Biochemist: What is the target, and where is its site?

Structural biologist: It is a LysM peptidoglycan-binding domain-containing protein from an Acidobacteriota bacterium, possibly just one domain. The site spans helices and adjoining loops.

Biochemist: The target sequence is: MASLDELKAKYNAVLEKGHDVGLSVQNLNLEGDKILIRGVVPTDYAKNELWDVVKKIDANVSDAVIDINVQSGLTYKVASGDTLSKIAKRFYGDAGSYPKIFEANRDKLSDPDKIQVGQELKLS

The starting minibinder, our first parent sequence, is: MEEVKKLLKSPNFLEDLKKDPDKVLEEVAELMLEEGEEIFQVKVNGPAIALDLEEEDDYYIITAYEYNPETKEEAKYTAKIKKKQ

Co-folded model of the target and the binder:
Amino acid sequence: MASLDELKAKYNAVLEKGHDVGLSVQNLNLEGDKILIRGVVPTDYAKNELWDVVKKIDANVSDAVIDINVQSGLTYKVASGDTLSKIAKRFYGDAGSYPKIFEANRDKLSDPDKIQVGQELKLS
Amino acid sequence: MEEVKKLLKSPNFLEDLKKDPDKVLEEVAELMLEEGEEIFQVKVNGPAIALDLEEEDDYYIITAYEYNPETKEEAKYTAKIKKKQ
Repeated sequence: MASLDELKAKYNAVLEKGHDVGLSVQNLNLEGDKILIRGVVPTDYAKNELWDVVKKIDANVSDAVIDINVQSGLTYKVASGDTLSKIAKRFYGDAGSYPKIFEANRDKLSDPDKIQVGQELKLS
Repeated sequence: MEEVKKLLKSPNFLEDLKKDPDKVLEEVAELMLEEGEEIFQVKVNGPAIALDLEEEDDYYIITAYEYNPETKEEAKYTAKIKKKQ
């Protein structure tokens, strides 16, 4: 029976990718003999990226319960060097999706080129 | 970074992009490669332009995404640039 620490190590790449694509973890614990990874992501792209990593680790998903759902309104805090197109590339896989982020934040943004470090932006 | 921005802000950039996207995007890609940028965004006299330079085995793909926030009109221009070997 694998420990939680052992299963976290096996599935670490899922958690690393989750950070990259905006996974908000809700549960990370043992459920029976399996690791439960439950959370929400901002986009279908992010969900698909996480599942790709899961399948690379264990195609049969024999020792994990993966419960990841897309949730609208999740936010991202603008970092130094960000543009809406870079943020879109990260969370949608497509820089061309930047209008989706702009339109979701019309209450804060008048110009797609004028975002500020520390600003909280809805991703979807 | 400075040279890509100057090119995008030139008075005829959007007109030239519409006329001959392959020529304009090849020039853009060359500058982006020289400056080490893969994604760039700037507002150009109204519409915003986002550039995405992707690398494949034998070529680069350069895409320009035009978005007018006033009209919500979008346009996309794509070119393949053969790698020099």

Structural biologist: All structures, and all verdicts on whether binding rises, falls or holds, are computed rather than measured. Residues we mention from Thr83 upward are the target's; lower numbers are the binder's.

Biochemist: Do p.Ile39Met, p.Ala50Leu, p.Lys72Ala and p.Glu74Lys together leave binding unchanged?

Structural biologist: No, predicted binding falls sharply. In the parent sequence, Ile39 rests against target Ser85, Lys86 and Lys89, Ala50 meets Tyr98, Lys72 forms a salt bridge with Glu103, and Glu74 grazes Pro99. The variant cannot be placed reliably, so this trial singles out no culprit.

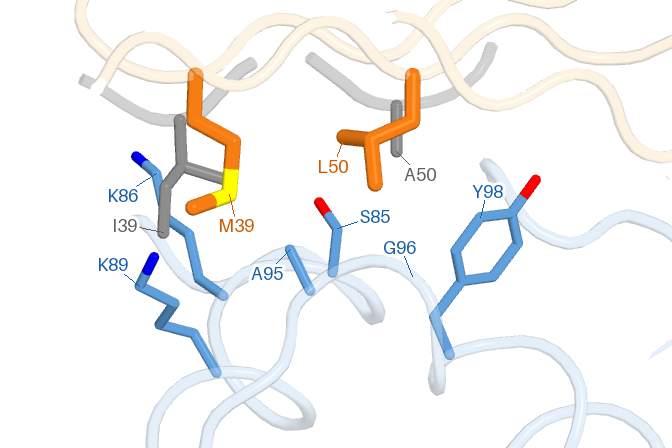
Substitutions p.Ile39Met and p.Ala50Leu near Ser85, Lys89 and Tyr98, with old side chains gray, new ones orange and target residues blue. Dashes in these pictures mark polar contacts in a single prediction; the text follows the consensus of the predictions, so the two can differ.

Biochemist: Does p.Tyr65Leu bind more poorly than the parent sequence, as my colleague thinks?

Structural biologist: Yes, far more poorly in the prediction. Tyr65, on strand 3, covers target Ala95 and Gly96 and hydrogen-bonds to Asp94 and, by a backbone bond, Tyr98. Leucine touches Gly96, Tyr98 and Pro99 without those bonds, and binder Ala48 loses contacts too. A branched chain may fit this surface less well than a flat ring.

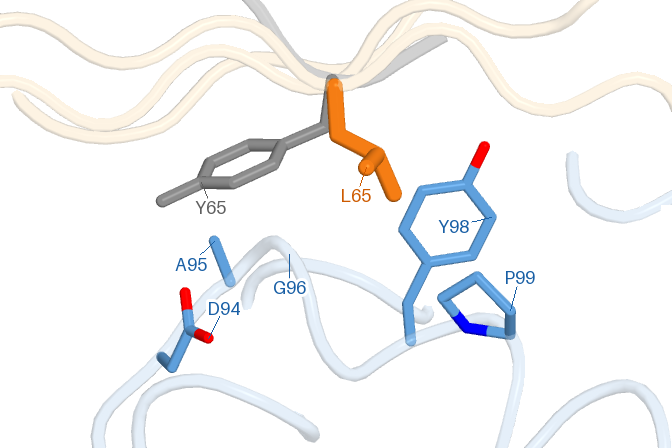
Substitution p.Tyr65Leu beside Asp94, Ala95 and Gly96.

Biochemist: Is p.Ala50Leu alone predicted to be an improvement?

Structural biologist: No, a large step backward. This strand 2 position now reaches target Ser85 and Ala95 as well as Tyr98, but binder Ile39 and Gln41 lose packing. The extra bulk probably pushes strand 1 away.

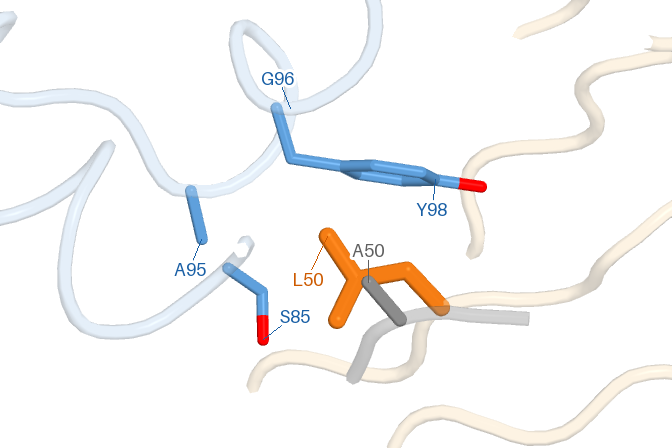
Substitution p.Ala50Leu among Ser85, Ala95 and Tyr98.

Biochemist: Does the smaller p.Ala50Ser leave binding unchanged?

Structural biologist: No, computed binding goes down. Serine keeps the Tyr98 contact and hydrogen-bonds to target Ser85, yet binder Ala48 loses its hold on Tyr98. The spot seems to prefer a nonpolar group as well as a small one.

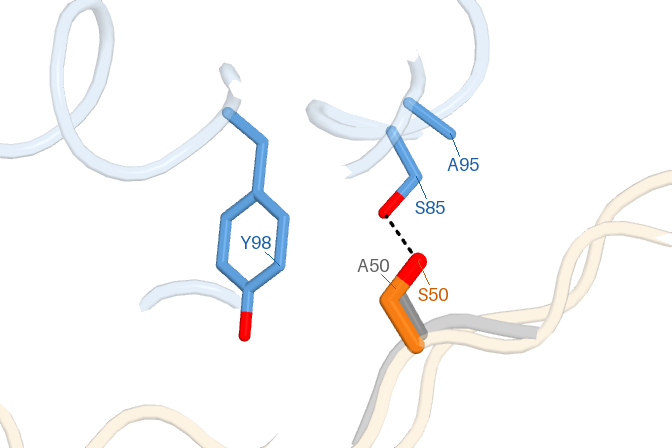
Substitution p.Ala50Ser beside Ser85 and Tyr98.

Biochemist: Is my colleague right that p.Tyr65Met binds more poorly?

Structural biologist: Yes, it is predicted to be weaker, though less drastically than leucine. Of tyrosine's partners, methionine keeps only Gly96. Its flexible chain apparently cannot replace the ring.

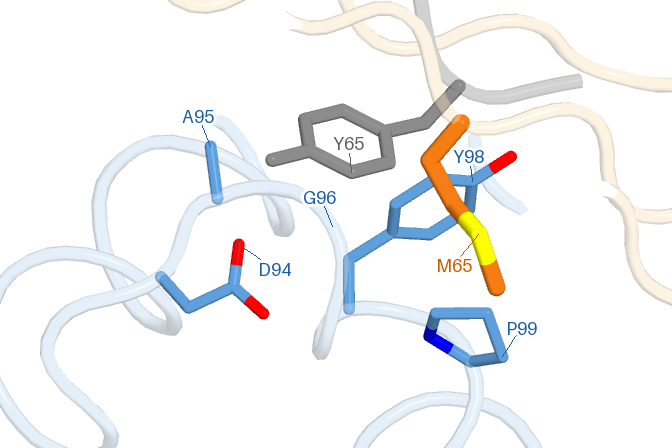
Substitution p.Tyr65Met near Asp94, Ala95 and Gly96.

Biochemist: Would p.Pro69Tyr improve on the parent sequence?

Structural biologist: No, the predictions are roughly equal. Like proline, tyrosine in this loop lies against target Phe102 and Pro112, with a backbone hydrogen bond to Arg106. It also reaches Asp111, but binder Tyr67 loses Phe102, which may offset that.

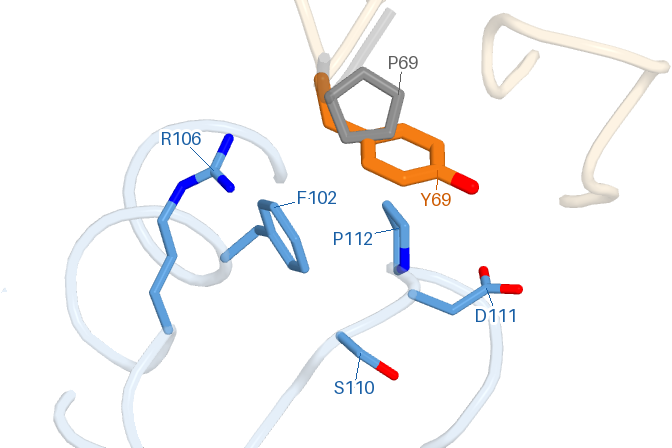
Substitution p.Pro69Tyr near Phe102, Arg106, Asp111 and Pro112.

Biochemist: Does binding stay the same with p.Ala50Met?

Structural biologist: No, it is predicted to plunge, and no dependable arrangement emerges. As with leucine, I infer too little room where alanine meets target Tyr98.

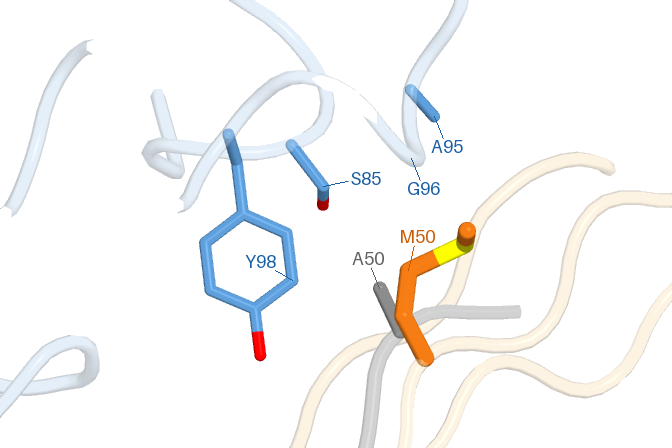
Substitution p.Ala50Met near Ser85 and Tyr98.

Biochemist: My colleague expects poorer binding from p.Gln41Glu, p.Ala48Leu, p.Asp52Gln and p.Tyr67Arg combined. Is that so?

Structural biologist: Yes, much poorer by computation. Originally, Gln41 hydrogen-bonds to target Ser85, Pro112 and Asp113, and Ala48 nestles against Tyr98 and Pro112. Asp52 pairs with Lys89, while Tyr67 covers Tyr98, Pro99 and Phe102 and bonds to Glu103. The variant has no trustworthy placement, and I cannot divide the blame.

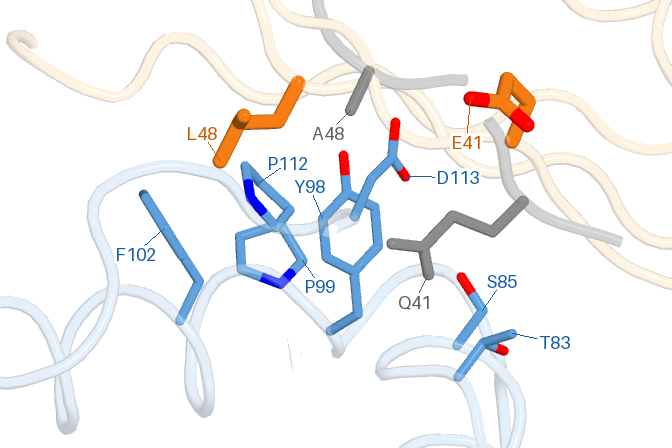
Substitutions p.Gln41Glu and p.Ala48Leu near Ser85, Tyr98, Pro112 and Asp113.

Biochemist: Is p.Lys43Glu an improvement?

Structural biologist: No, it is modelled as about equal. On strand 1, lysine's salt bridge to target Asp111 gives way to neighboring negative charges, while the backbone hydrogen bond to Asp113 survives. Perhaps water softens the repulsion. The parent sequence remains the starting design.

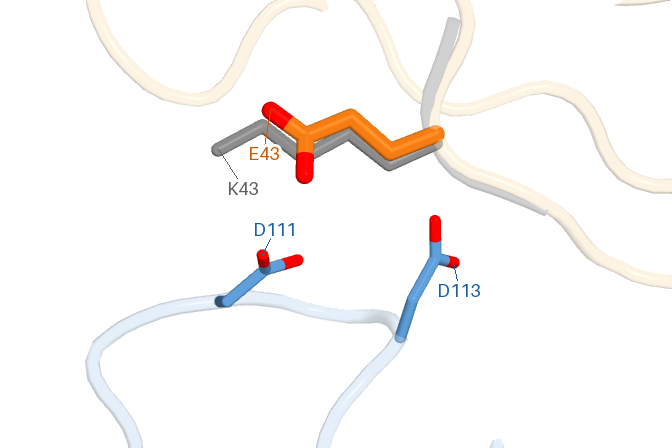
Substitution p.Lys43Glu beside Asp111 and Asp113.

Biochemist: Does p.Ile49Leu leave binding unchanged?

Structural biologist: No, predicted binding goes up, and Leu49 joins the parent sequence. Either residue only brushes target Tyr98 from strand 2. Binder Tyr67 gains a backbone hydrogen bond to Tyr98, while Gln41 loses packing against Ser85. The contacts offer no clear explanation; the sheet may settle differently.

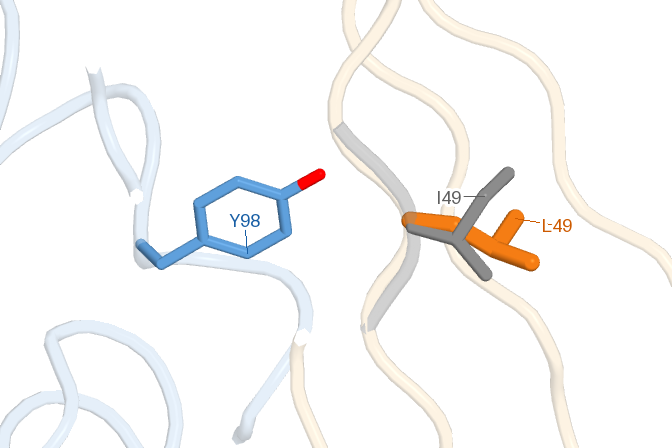
Substitution p.Ile49Leu near Tyr98.

Biochemist: Does p.Ala48Ser weaken that new parent sequence, as my colleague suspects?

Structural biologist: No, it is predicted to bind more strongly, and we keep it. Serine retains alanine's backbone bond to target Tyr98 and adds hydrogen bonds to Tyr98 and Asp113. Binder Lys43 gains a salt bridge to Asp113, although Tyr65 and Tyr67 lose backbone bonds to Tyr98. A small hydroxyl seems well suited to these polar partners.

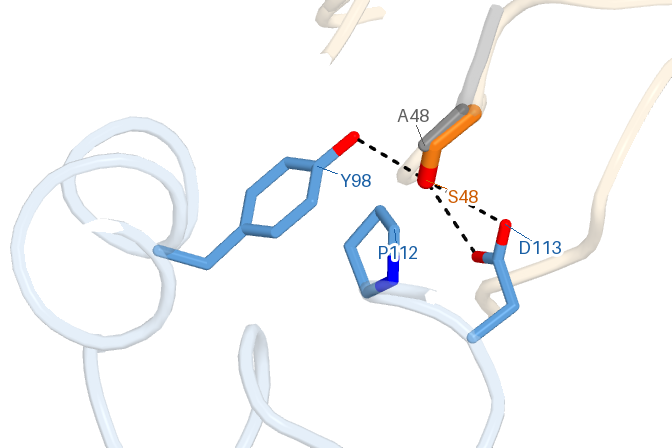
Substitution p.Ala48Ser among Tyr98, Pro112 and Asp113.

Biochemist: Are p.Ile39Val, p.Gln41Arg, p.Ser48Met and p.Asp52Glu jointly an improvement?

Structural biologist: No, a major predicted setback. Valine no longer reaches target Lys89, and arginine trades glutamine's hydrogen bonds for a salt bridge to Asp113. Methionine touches Phe102 and Pro112 but lacks serine's bonds; glutamate still pairs with Lys89 but leaves Ala95. Binder Lys43 also loses its salt bridges. Disrupting the polar network plausibly matters, but no substitution is isolated.

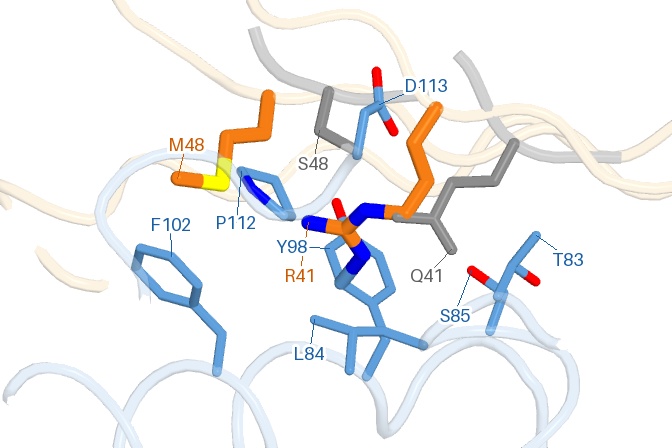
Substitutions p.Gln41Arg and p.Ser48Met near Ser85, Tyr98, Pro112 and Asp113.

Biochemist: Is binding unchanged by p.Ser48Gly?

Structural biologist: No, computed binding drops steeply. Glycine hardly meets target Tyr98, serine's hydrogen bonds vanish, and binder Lys43 loses its bridge to Asp113. Having no side chain may also loosen the strand.

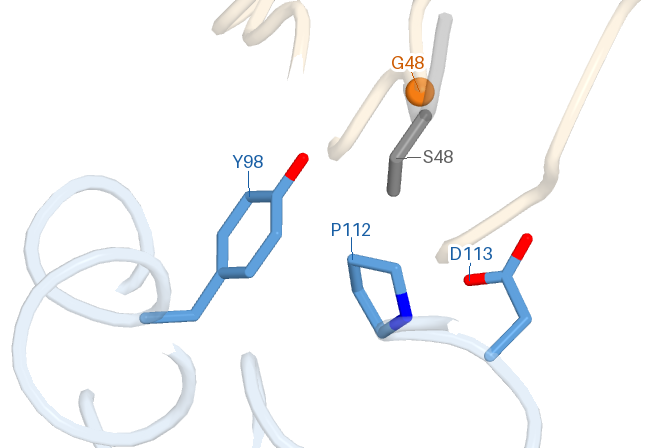
Substitution p.Ser48Gly near Tyr98 and Asp113.

Biochemist: Is it true, as my colleague thinks, that p.Tyr65Phe binds more poorly?

Structural biologist: No, predicted binding is comparable, and the parent sequence stays. Phenylalanine gives up the hydrogen bond to target Asp94 but still covers Ala95 and Gly96. Given leucine and methionine, this suggests the ring matters more than the hydroxyl.

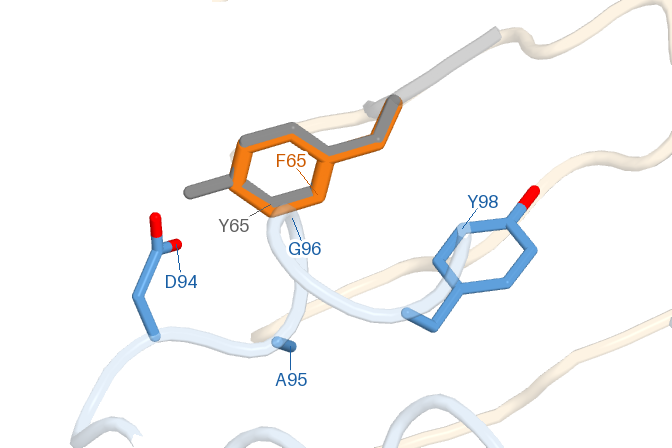
Substitution p.Tyr65Phe beside Asp94, Ala95 and Gly96.

Biochemist: Does combining p.Phe40Val, p.Pro47Lys, p.Tyr65Phe and p.Pro69Ala improve on the parent sequence?

Structural biologist: Yes, it is a predicted improvement, and all are carried forward. Val40 loses a faint contact with target Ser85, and Lys47 gains one with Asp113. Phe65 behaves as before, and Ala69 keeps proline's partners. These contacts do not explain the gain, and since Phe65 alone was neutral, it presumably involves the other substitutions.

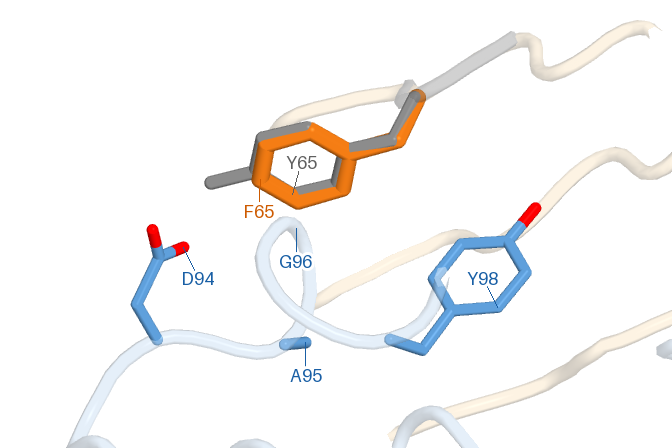
Substitution p.Tyr65Phe, from the combined variant, beside Asp94, Ala95 and Gly96.

Biochemist: Does p.Val42Tyr leave binding unchanged?

Structural biologist: Yes, essentially, according to the model, so Val42 stays. Both residues merely skim target Asp113 from strand 1, so the ring appears to add little.

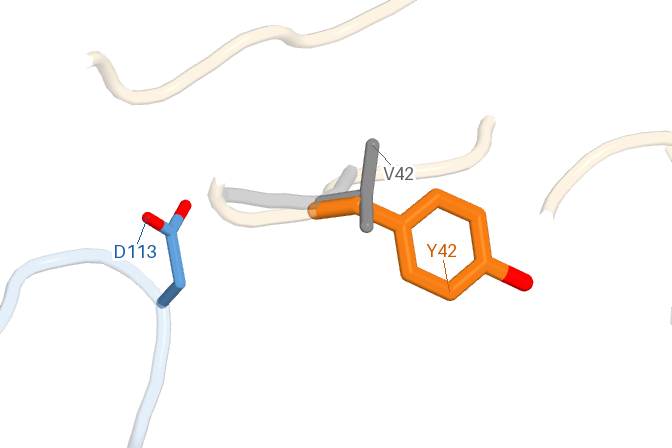
Substitution p.Val42Tyr near Asp113.

Biochemist: Which design is best overall?

Structural biologist: The one carrying p.Phe40Val, p.Pro47Lys, p.Ala48Ser, p.Ile49Leu, p.Tyr65Phe and p.Pro69Ala. It is predicted to bind far better than the start, with a confidently modelled interface.

Its sequence is: MEEVKKLLKSPNFLEDLKKDPDKVLEEVAELMLEEGEEIVQVKVNGKSLALDLEEEDDYYIITAFEYNAETKEEAKYTAKIKKKQ

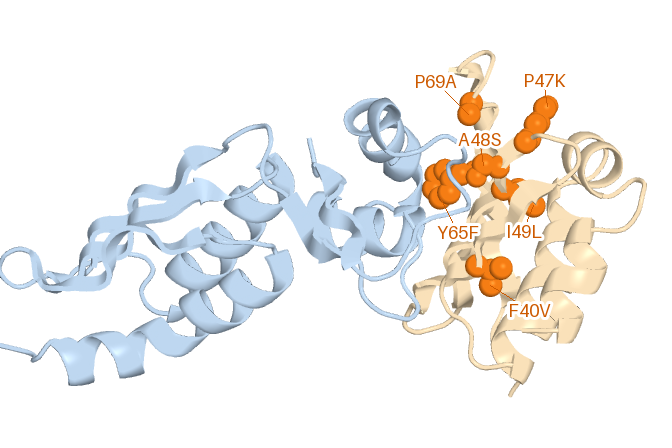
The final complex, target pale blue and binder pale orange, with side chains that differ from the start as orange spheres.

Biochemist: What does this target want from a binder?

Structural biologist: The predictions favor a close fit around target Tyr98: alanine at binder position 50, serine at 48 to bond with Tyr98 and Asp113, and an aromatic ring at 65 over Ala95 and Gly96. Leucine is preferred to isoleucine at 49.

The favored design also keeps Gln41's hydrogen bonds, Tyr67's ring against Tyr98 and Phe102, and Ile39's packing. Asp52 and Glu54 pair with target Lys89, and Lys72 with Glu103. None of these was varied alone, so their individual worth is uncertain. Positions 42, 43 and 69 look more tolerant.

The predictions argue against bulk or a hydroxyl at 50, glycine at 48, and leucine or methionine at 65. An added contact is a poor bargain when it appears to dislodge its neighbors.